The binder covered a patch on a DUF4258 domain-containing protein from Bacillota, where two helices offered a largely hydrophobic surface bordered by charged loops and exposed backbone. The binder itself was a helical minibinder of 63 residues. Every structure and binding outcome described here was predicted by computation, not measured.

Target sequence: MNMKEIKKVLMTGKGKIIIGTHTKQRLIKRGYSKGDIVAAIFNGEIVERQGAYKVAIAGRDKDSNPIVVIIAKQSQLLFKVVTVMPPIDHHRFRESV

Starting binder: NLSAKEKFEKEFEDLDKVFKTKEALKELKKMSDKRIKRFLNQIVSDKELQEKLFKEIKKLVKQ

Co-folded model of the target and the binder:
Amino acid sequence: MNMKEIKKVLMTGKGKIIIGTHTKQRLIKRGYSKGDIVAAIFNGEIVERQGAYKVAIAGRDKDSNPIVVIIAKQSQLLFKVVTVMPPIDHHRFRESV
Amino acid sequence: NLSAKEKFEKEFEDLDKVFKTKEALKELKKMSDKRIKRFLNQIVSDKELQEKLFKEIKKLVKQ
């Protein structure tokens, strides 16, 4: 799973990138939107891999602030946004593991 | 809580802002109308909002 594959699914519509209802509610509470996720996919890079199916993308949100988006590959053409966080929270998570 | 109209307007403003970035325009300029519509259908569920955003994207890529 790489940035080309994720961008291709987003740009071509030949598959889906989904946000679960529970995750969507948490994003709204934290002040994130779909625009922030779309921006990070356009401008971001994979900075961490968790097995073969989950990656952390570091990029910039709609206002050019740093953001980390966690995306899981659920099937060949289906990706799920697991969560979104500022880079400091992602850094702290990595250190505690 | 936001009304349906307010949610529509906020989602439009957020996405319009993203589409005006250099990185997004670079990708959008390469895309046919059909691909832009498919892309919008993936990220937006409201058909009226898809149509409004499509018109804005067409304006942006003509520049």

At the start, binder V18, A24, E27 and F39 surrounded target F42, with F39 also reaching target L10 and M11. At the rim, binder K17 and E23 formed salt bridges with target D63 and R60, respectively, and binder Q42 hydrogen-bonded to the target backbone. Each step was compared with the current lead, the best design up to that point.

## Step 1: D14S/R38S

The predicted effect of D14S/R38S on binding, judged against the starting design, was a reduction. Binder D14, in helix 1, had hydrogen-bonded to target S33 and rested against K62, while binder R38, in helix 3, lay near the like-charged target K14. The variant could not be placed reliably, but losing the aspartate's contacts may have outweighed any relief of repulsion. Neither mutation was kept.

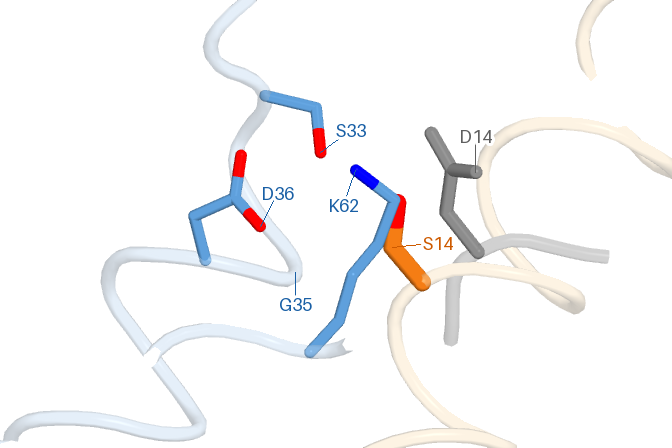
D14S overlaid on the earlier pose, with the old side chain in gray, the new one in orange, and target S33, G35, D36 and K62 in blue. Each close-up shows one of several predicted models, with close polar atoms joined by dashes; only those that persist from model to model count as bonds in the text.

## Step 2: E23T/A24I

In the model, E23T/A24I probably left the binder holding the target less tightly. In helix 2, binder E23 had paired with target R60 and touched N43, and binder A24 had sat against target F42. No dependable pose emerged. Threonine cannot form the salt bridge, and isoleucine may have crowded the aromatic ring, so either could have been responsible. The pair was dropped.

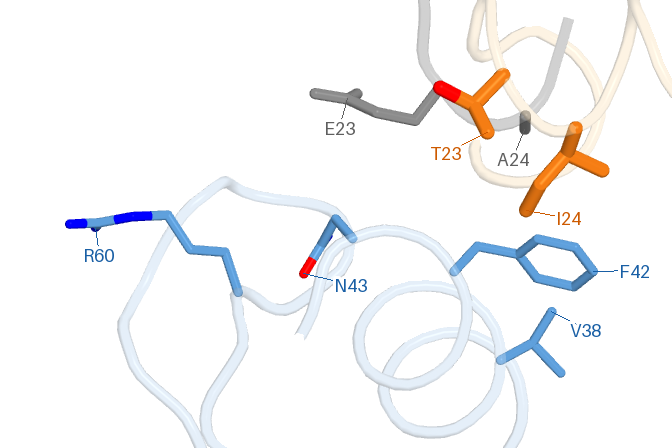
E23T/A24I beside target V38, F42, N43 and R60.

## Step 3: E23L/M31G

For E23L/M31G, the computed binding verdict was strongly unfavorable. Binder E23 again lost the charge that complemented target R60, and binder M31, in a loop, lost the side chain that had lain against target M11. Glycine may also have loosened that loop. With the pose uncertain and the mutations made together, their costs could not be separated, and both were discarded.

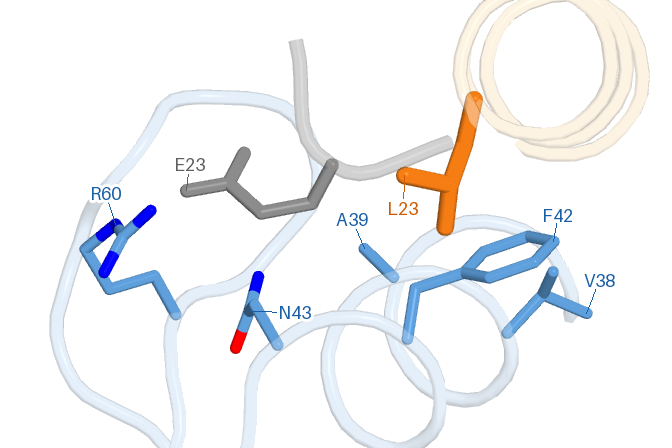
E23L overlaid on the earlier pose, near target F42, N43 and R60.

## Step 4: S45D

By the model's reckoning, the S45D variant was a weaker binder than the current lead. Binder S45 sat in a loop without lasting contact with the target, and the variant had no reliable placement. The contacts did not explain this loss, and serine stayed.

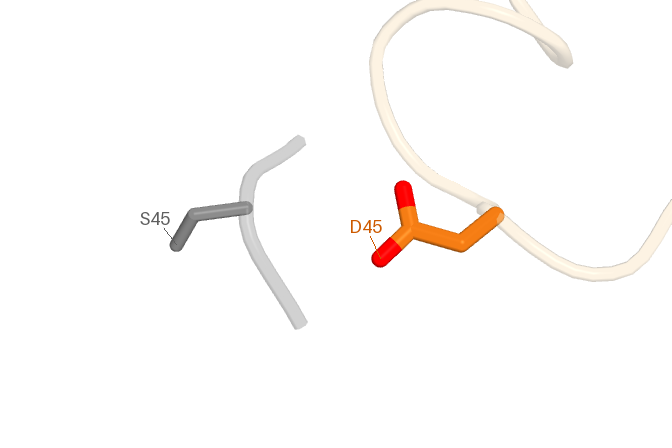
S45D overlaid on the earlier pose, with no target residue close enough to draw.

## Step 5: V18I/I43Q

When V18I/I43Q went into the binder, predicted affinity fell sharply. Binder V18, in helix 1, had nestled among target G35, A39, F42 and K62. Binder I43, in helix 3, had touched target V38 and made a backbone hydrogen bond to K34. The new pose was unresolved, but extra bulk in a snug site or a polar amide beside a hydrophobic residue could each have hurt. The starting design remained the current lead.

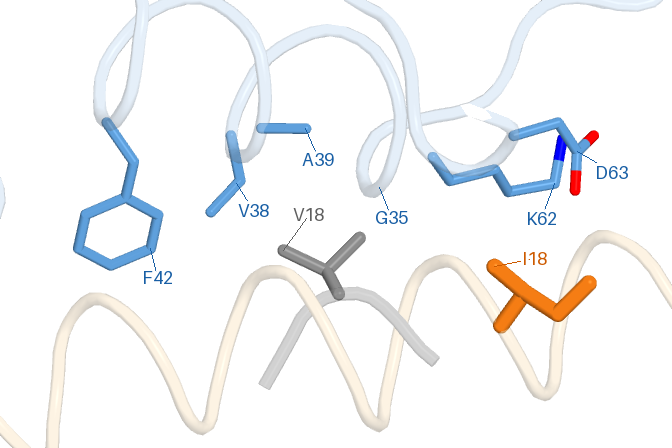
V18I overlaid on the earlier pose, among target G35, A39, F42 and K62.

## Step 6: L28F/R35S

There was reason to expect that L28F/R35S made binding stronger. Binder L28, in helix 2, had made no consistent contact, whereas F28 reached target M11. Binder position 35, in helix 3, only grazed target M11 and T12 both before and after, and binder Q42 lost its hydrogen bond to the backbone of target V9. Aromatic rings pack well against methionine, which suggests an explanation, although neither mutation was tested alone. The pair was carried forward.

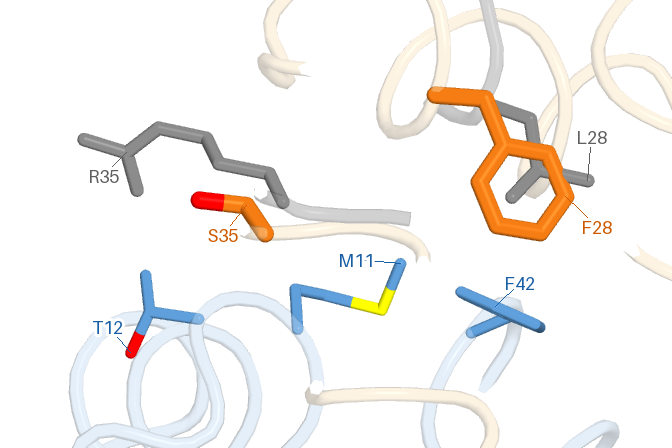
L28F/R35S with target M11, T12 and F42.

## Step 7: L15W/E56R

Judged against the current lead, the modelled effect of L15W/E56R was a large improvement. Binder L15, in helix 1, had only brushed target G35, but W15 spread across K34, G35 and V38, while binder I43 lost its contact with target V38. Glycine leaves an open spot on a helix surface that a broad indole ring can cover. Binder position 56, in helix 4, had no persistent contact in either form, so tryptophan was the likelier contributor, though it was not isolated. Both mutations joined the current lead.

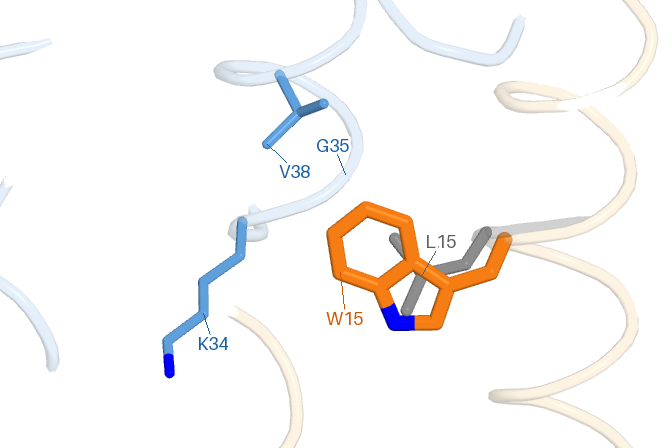
L15W beside target K34, G35 and V38.

## Step 8: W15S/S35L

According to the prediction, W15S/S35L probably left the binder attached far less tightly. Serine was too small to replace the ring of binder W15 over target K34, G35 and V38, and leucine added bulk where binder S35 had just skimmed target M11. The variant found no convincing pose. The result fitted an important role for tryptophan, although leucine may have shared the blame, and the pair was rejected.

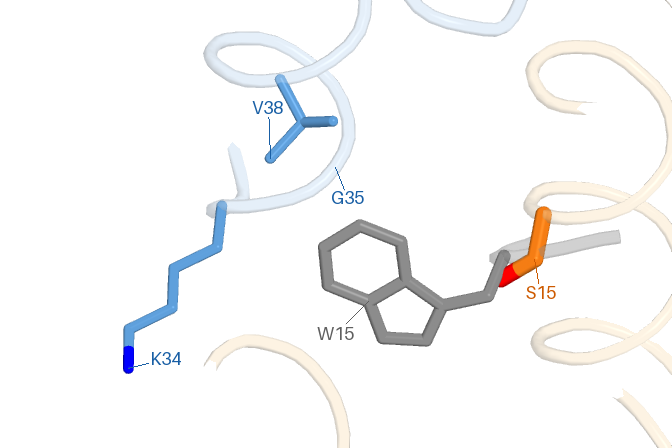
W15S beside target K34, G35 and V38.

## Step 9: D14T/V18M

The predicted verdict on D14T/V18M was strongly unfavorable. Both binder residues had leaned on target K62, with V18 also fitted against target G35, A39 and F42. No trustworthy pose was available, but threonine removed a negative charge near the lysine, and methionine may have been too long for the valine's space. The current lead was unchanged.

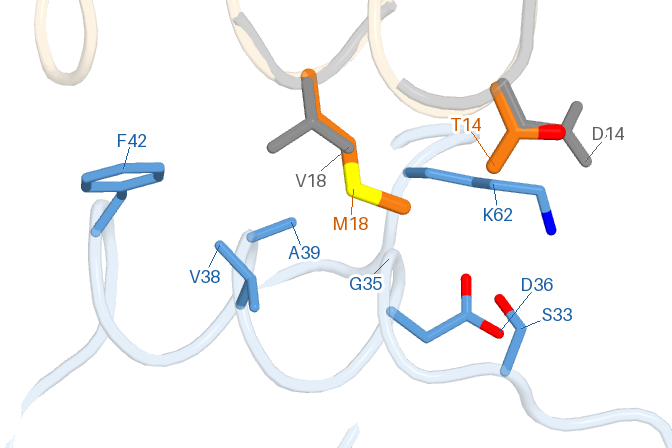
D14T/V18M overlaid on the earlier pose, near target G35, A39, F42 and K62.

## Step 10: K7A/R38K

The model rated K7A/R38K about as good a binder as the current lead. Binder position 7, in helix 1, made no stable contact as lysine or alanine. Binder R38 by now hydrogen-bonded to the backbone of target T12, whereas K38 only grazed target T12 and G13. That bond appeared dispensable, but with no gain the pair was not adopted.

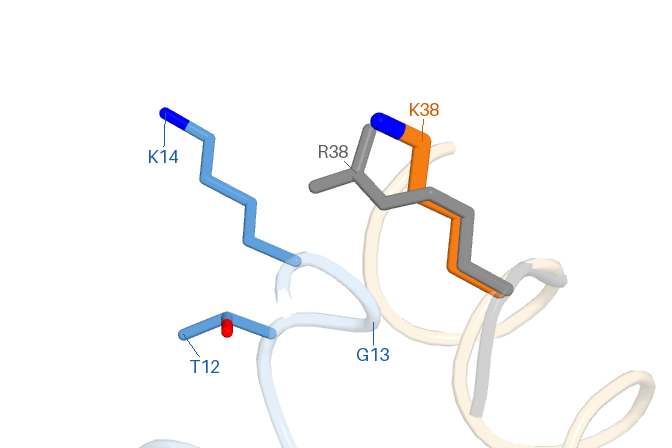
R38K with target T12, G13 and K14.

## Step 11: R38K

When R38K alone went into the binder, computed affinity roughly held. The hydrogen bond to the backbone of target T12 again gave way to a glancing contact. This suggested that either long, positive side chain would serve here, and that binder K7A had mattered little. Arginine was retained.

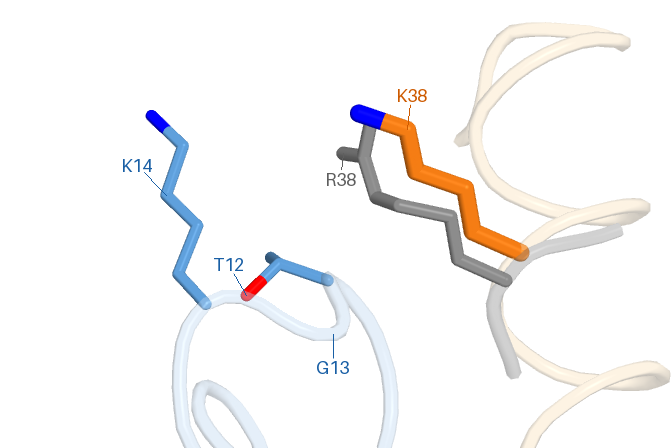
The single mutation R38K near target T12, G13 and K14.

## Step 12: A24R/R38E

There was reason to expect much weaker binding from A24R/R38E. Binder A24 had lain close against target F42, where arginine, like isoleucine earlier, may not have fitted. Glutamate could not donate the hydrogen bond that binder R38 had made to the backbone of target T12, and any attraction to target K14 did not rescue the pair. Its placement was uncertain, and it was set aside.

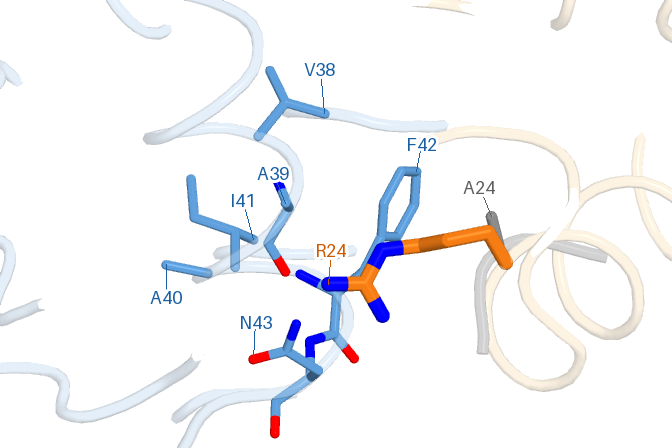
A24R overlaid on the earlier pose, near target A39, F42 and N43.

## Step 13: S35T/F39I

The computed effect of S35T/F39I, relative to the current lead, was a large reduction in binding. In helix 3, binder F39 had bridged target L10, M11 and F42, while binder S35 had scarcely met target M11. The variant gave no reliable pose. Isoleucine may have lacked the ring's reach, and both new side chains were beta-branched, which helices tend to disfavor. Neither was kept.

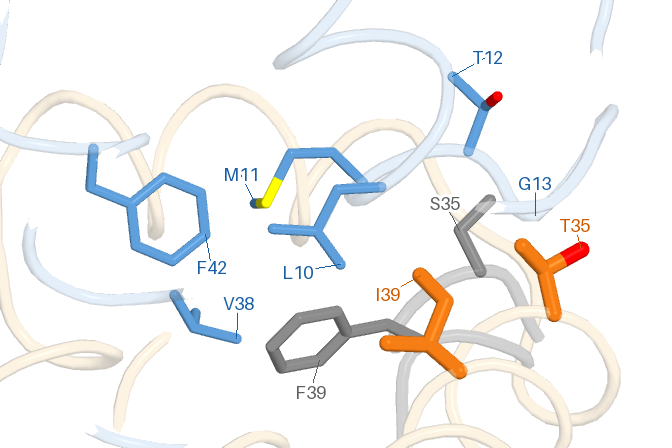
S35T/F39I with target L10, M11, T12 and F42.

## Step 14: V18M

On the model's evidence, V18M probably left the binder gripping the target far less tightly. Replacing binder V18 was therefore damaging even without D14T. Although the new pose was unresolved, the valine's site among target G35, A39, F42 and K62 seemed to need a compact side chain, a reading that also fitted the variant containing V18I. Valine stayed.

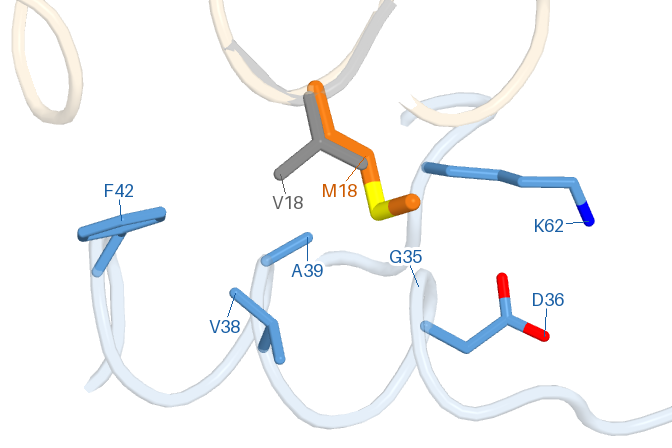
V18M overlaid on the earlier pose, among target G35, A39, F42 and K62.

## Step 15: K17Y/F39M

For K17Y/F39M, the modelled verdict was strongly unfavorable. Tyrosine could not maintain the salt bridge from binder K17, in helix 1, to target D63. Flexible methionine may also have been a poor substitute for the flat ring of binder F39 against target L10, M11 and F42. The variant could not be positioned with confidence, and both mutations were dropped.

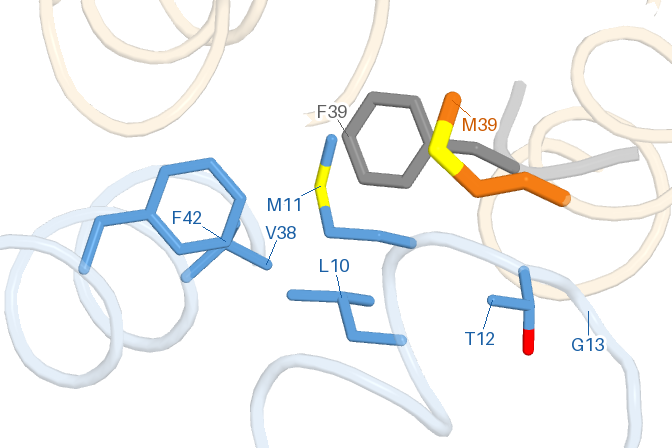
F39M with target L10, M11, V38 and F42.

## Step 16: M31A

By the model's reckoning, M31A was a stronger binder than the current lead. Binder M31 had pressed against target M11, whereas A31 made only faint contact, and binder R38 now settled against target T12. Trimming the loop residue may have let its neighbors seat better, though the contacts did not establish this. The earlier glycine here was more flexible and had come with E23L, so the results need not conflict. M31A was carried forward.

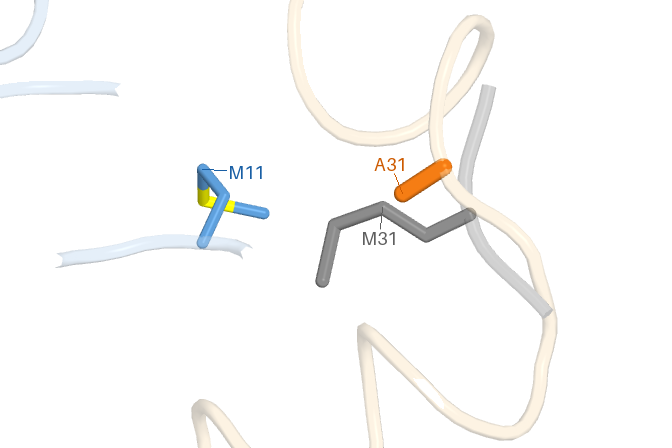
M31A beside target M11.

## Step 17: F39V

When F39V went into the binder, predicted affinity fell steeply. Binder F39 had spanned target L10, M11, V38 and F42, but V39 reached only M11. Elsewhere, binder E27 lost its salt bridge to target K7, binder R38 its packing against target T12, and binder Q42 its hydrogen bond to the backbone of target L10. The ring therefore seemed to support the surrounding interface as well as fill its own site. Phenylalanine was retained.

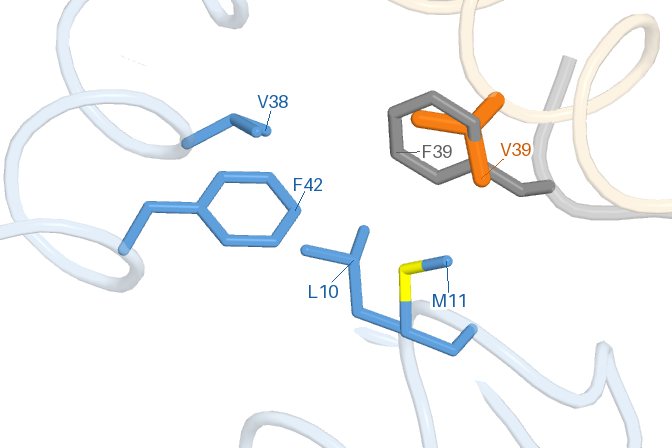
F39V with target L10, M11, V38 and F42.

## The resulting design

The best design came from step 16. It carried L15W/L28F/M31A/R35S/E56R and was predicted to bind far better than the start, with a confidently modelled interface.

Final binder: NLSAKEKFEKEFEDWDKVFKTKEALKEFKKASDKSIKRFLNQIVSDKELQEKLFKRIKKLVKQ

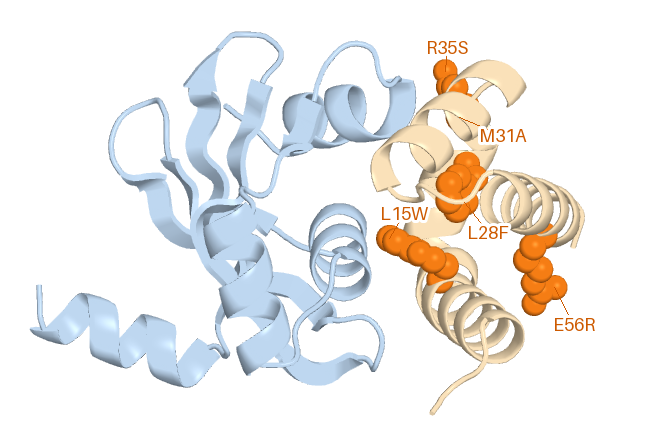
The whole final complex, with the target in pale blue, the binder in pale orange, and side chains that differ from the start as orange spheres.

Against this target, the predictions favored aromatic side chains over the hydrophobic surface: binder F39 across target L10, M11, V38 and F42, binder W15 over target K34, G35 and V38, and binder F28 against target M11. Of these, only position 39 was tested alone. They also favored compact residues, with binder V18 and A24 beside target F42 and alanine at binder position 31.

At the rim, the favored design kept salt bridges from binder K17, E23 and E27 to target D63, R60 and K7, respectively, and hydrogen bonds from binder Q42 to the backbone of target L10 and I17. Binder position 38 accepted arginine or lysine.

The clearest things to avoid in the binder were replacing the ring of F39 with a small side chain, lengthening V18 and placing aspartate at position 45. Paired mutations also argued, less directly, against enlarging A24, shrinking W15, or removing the charges of D14, K17 and E23.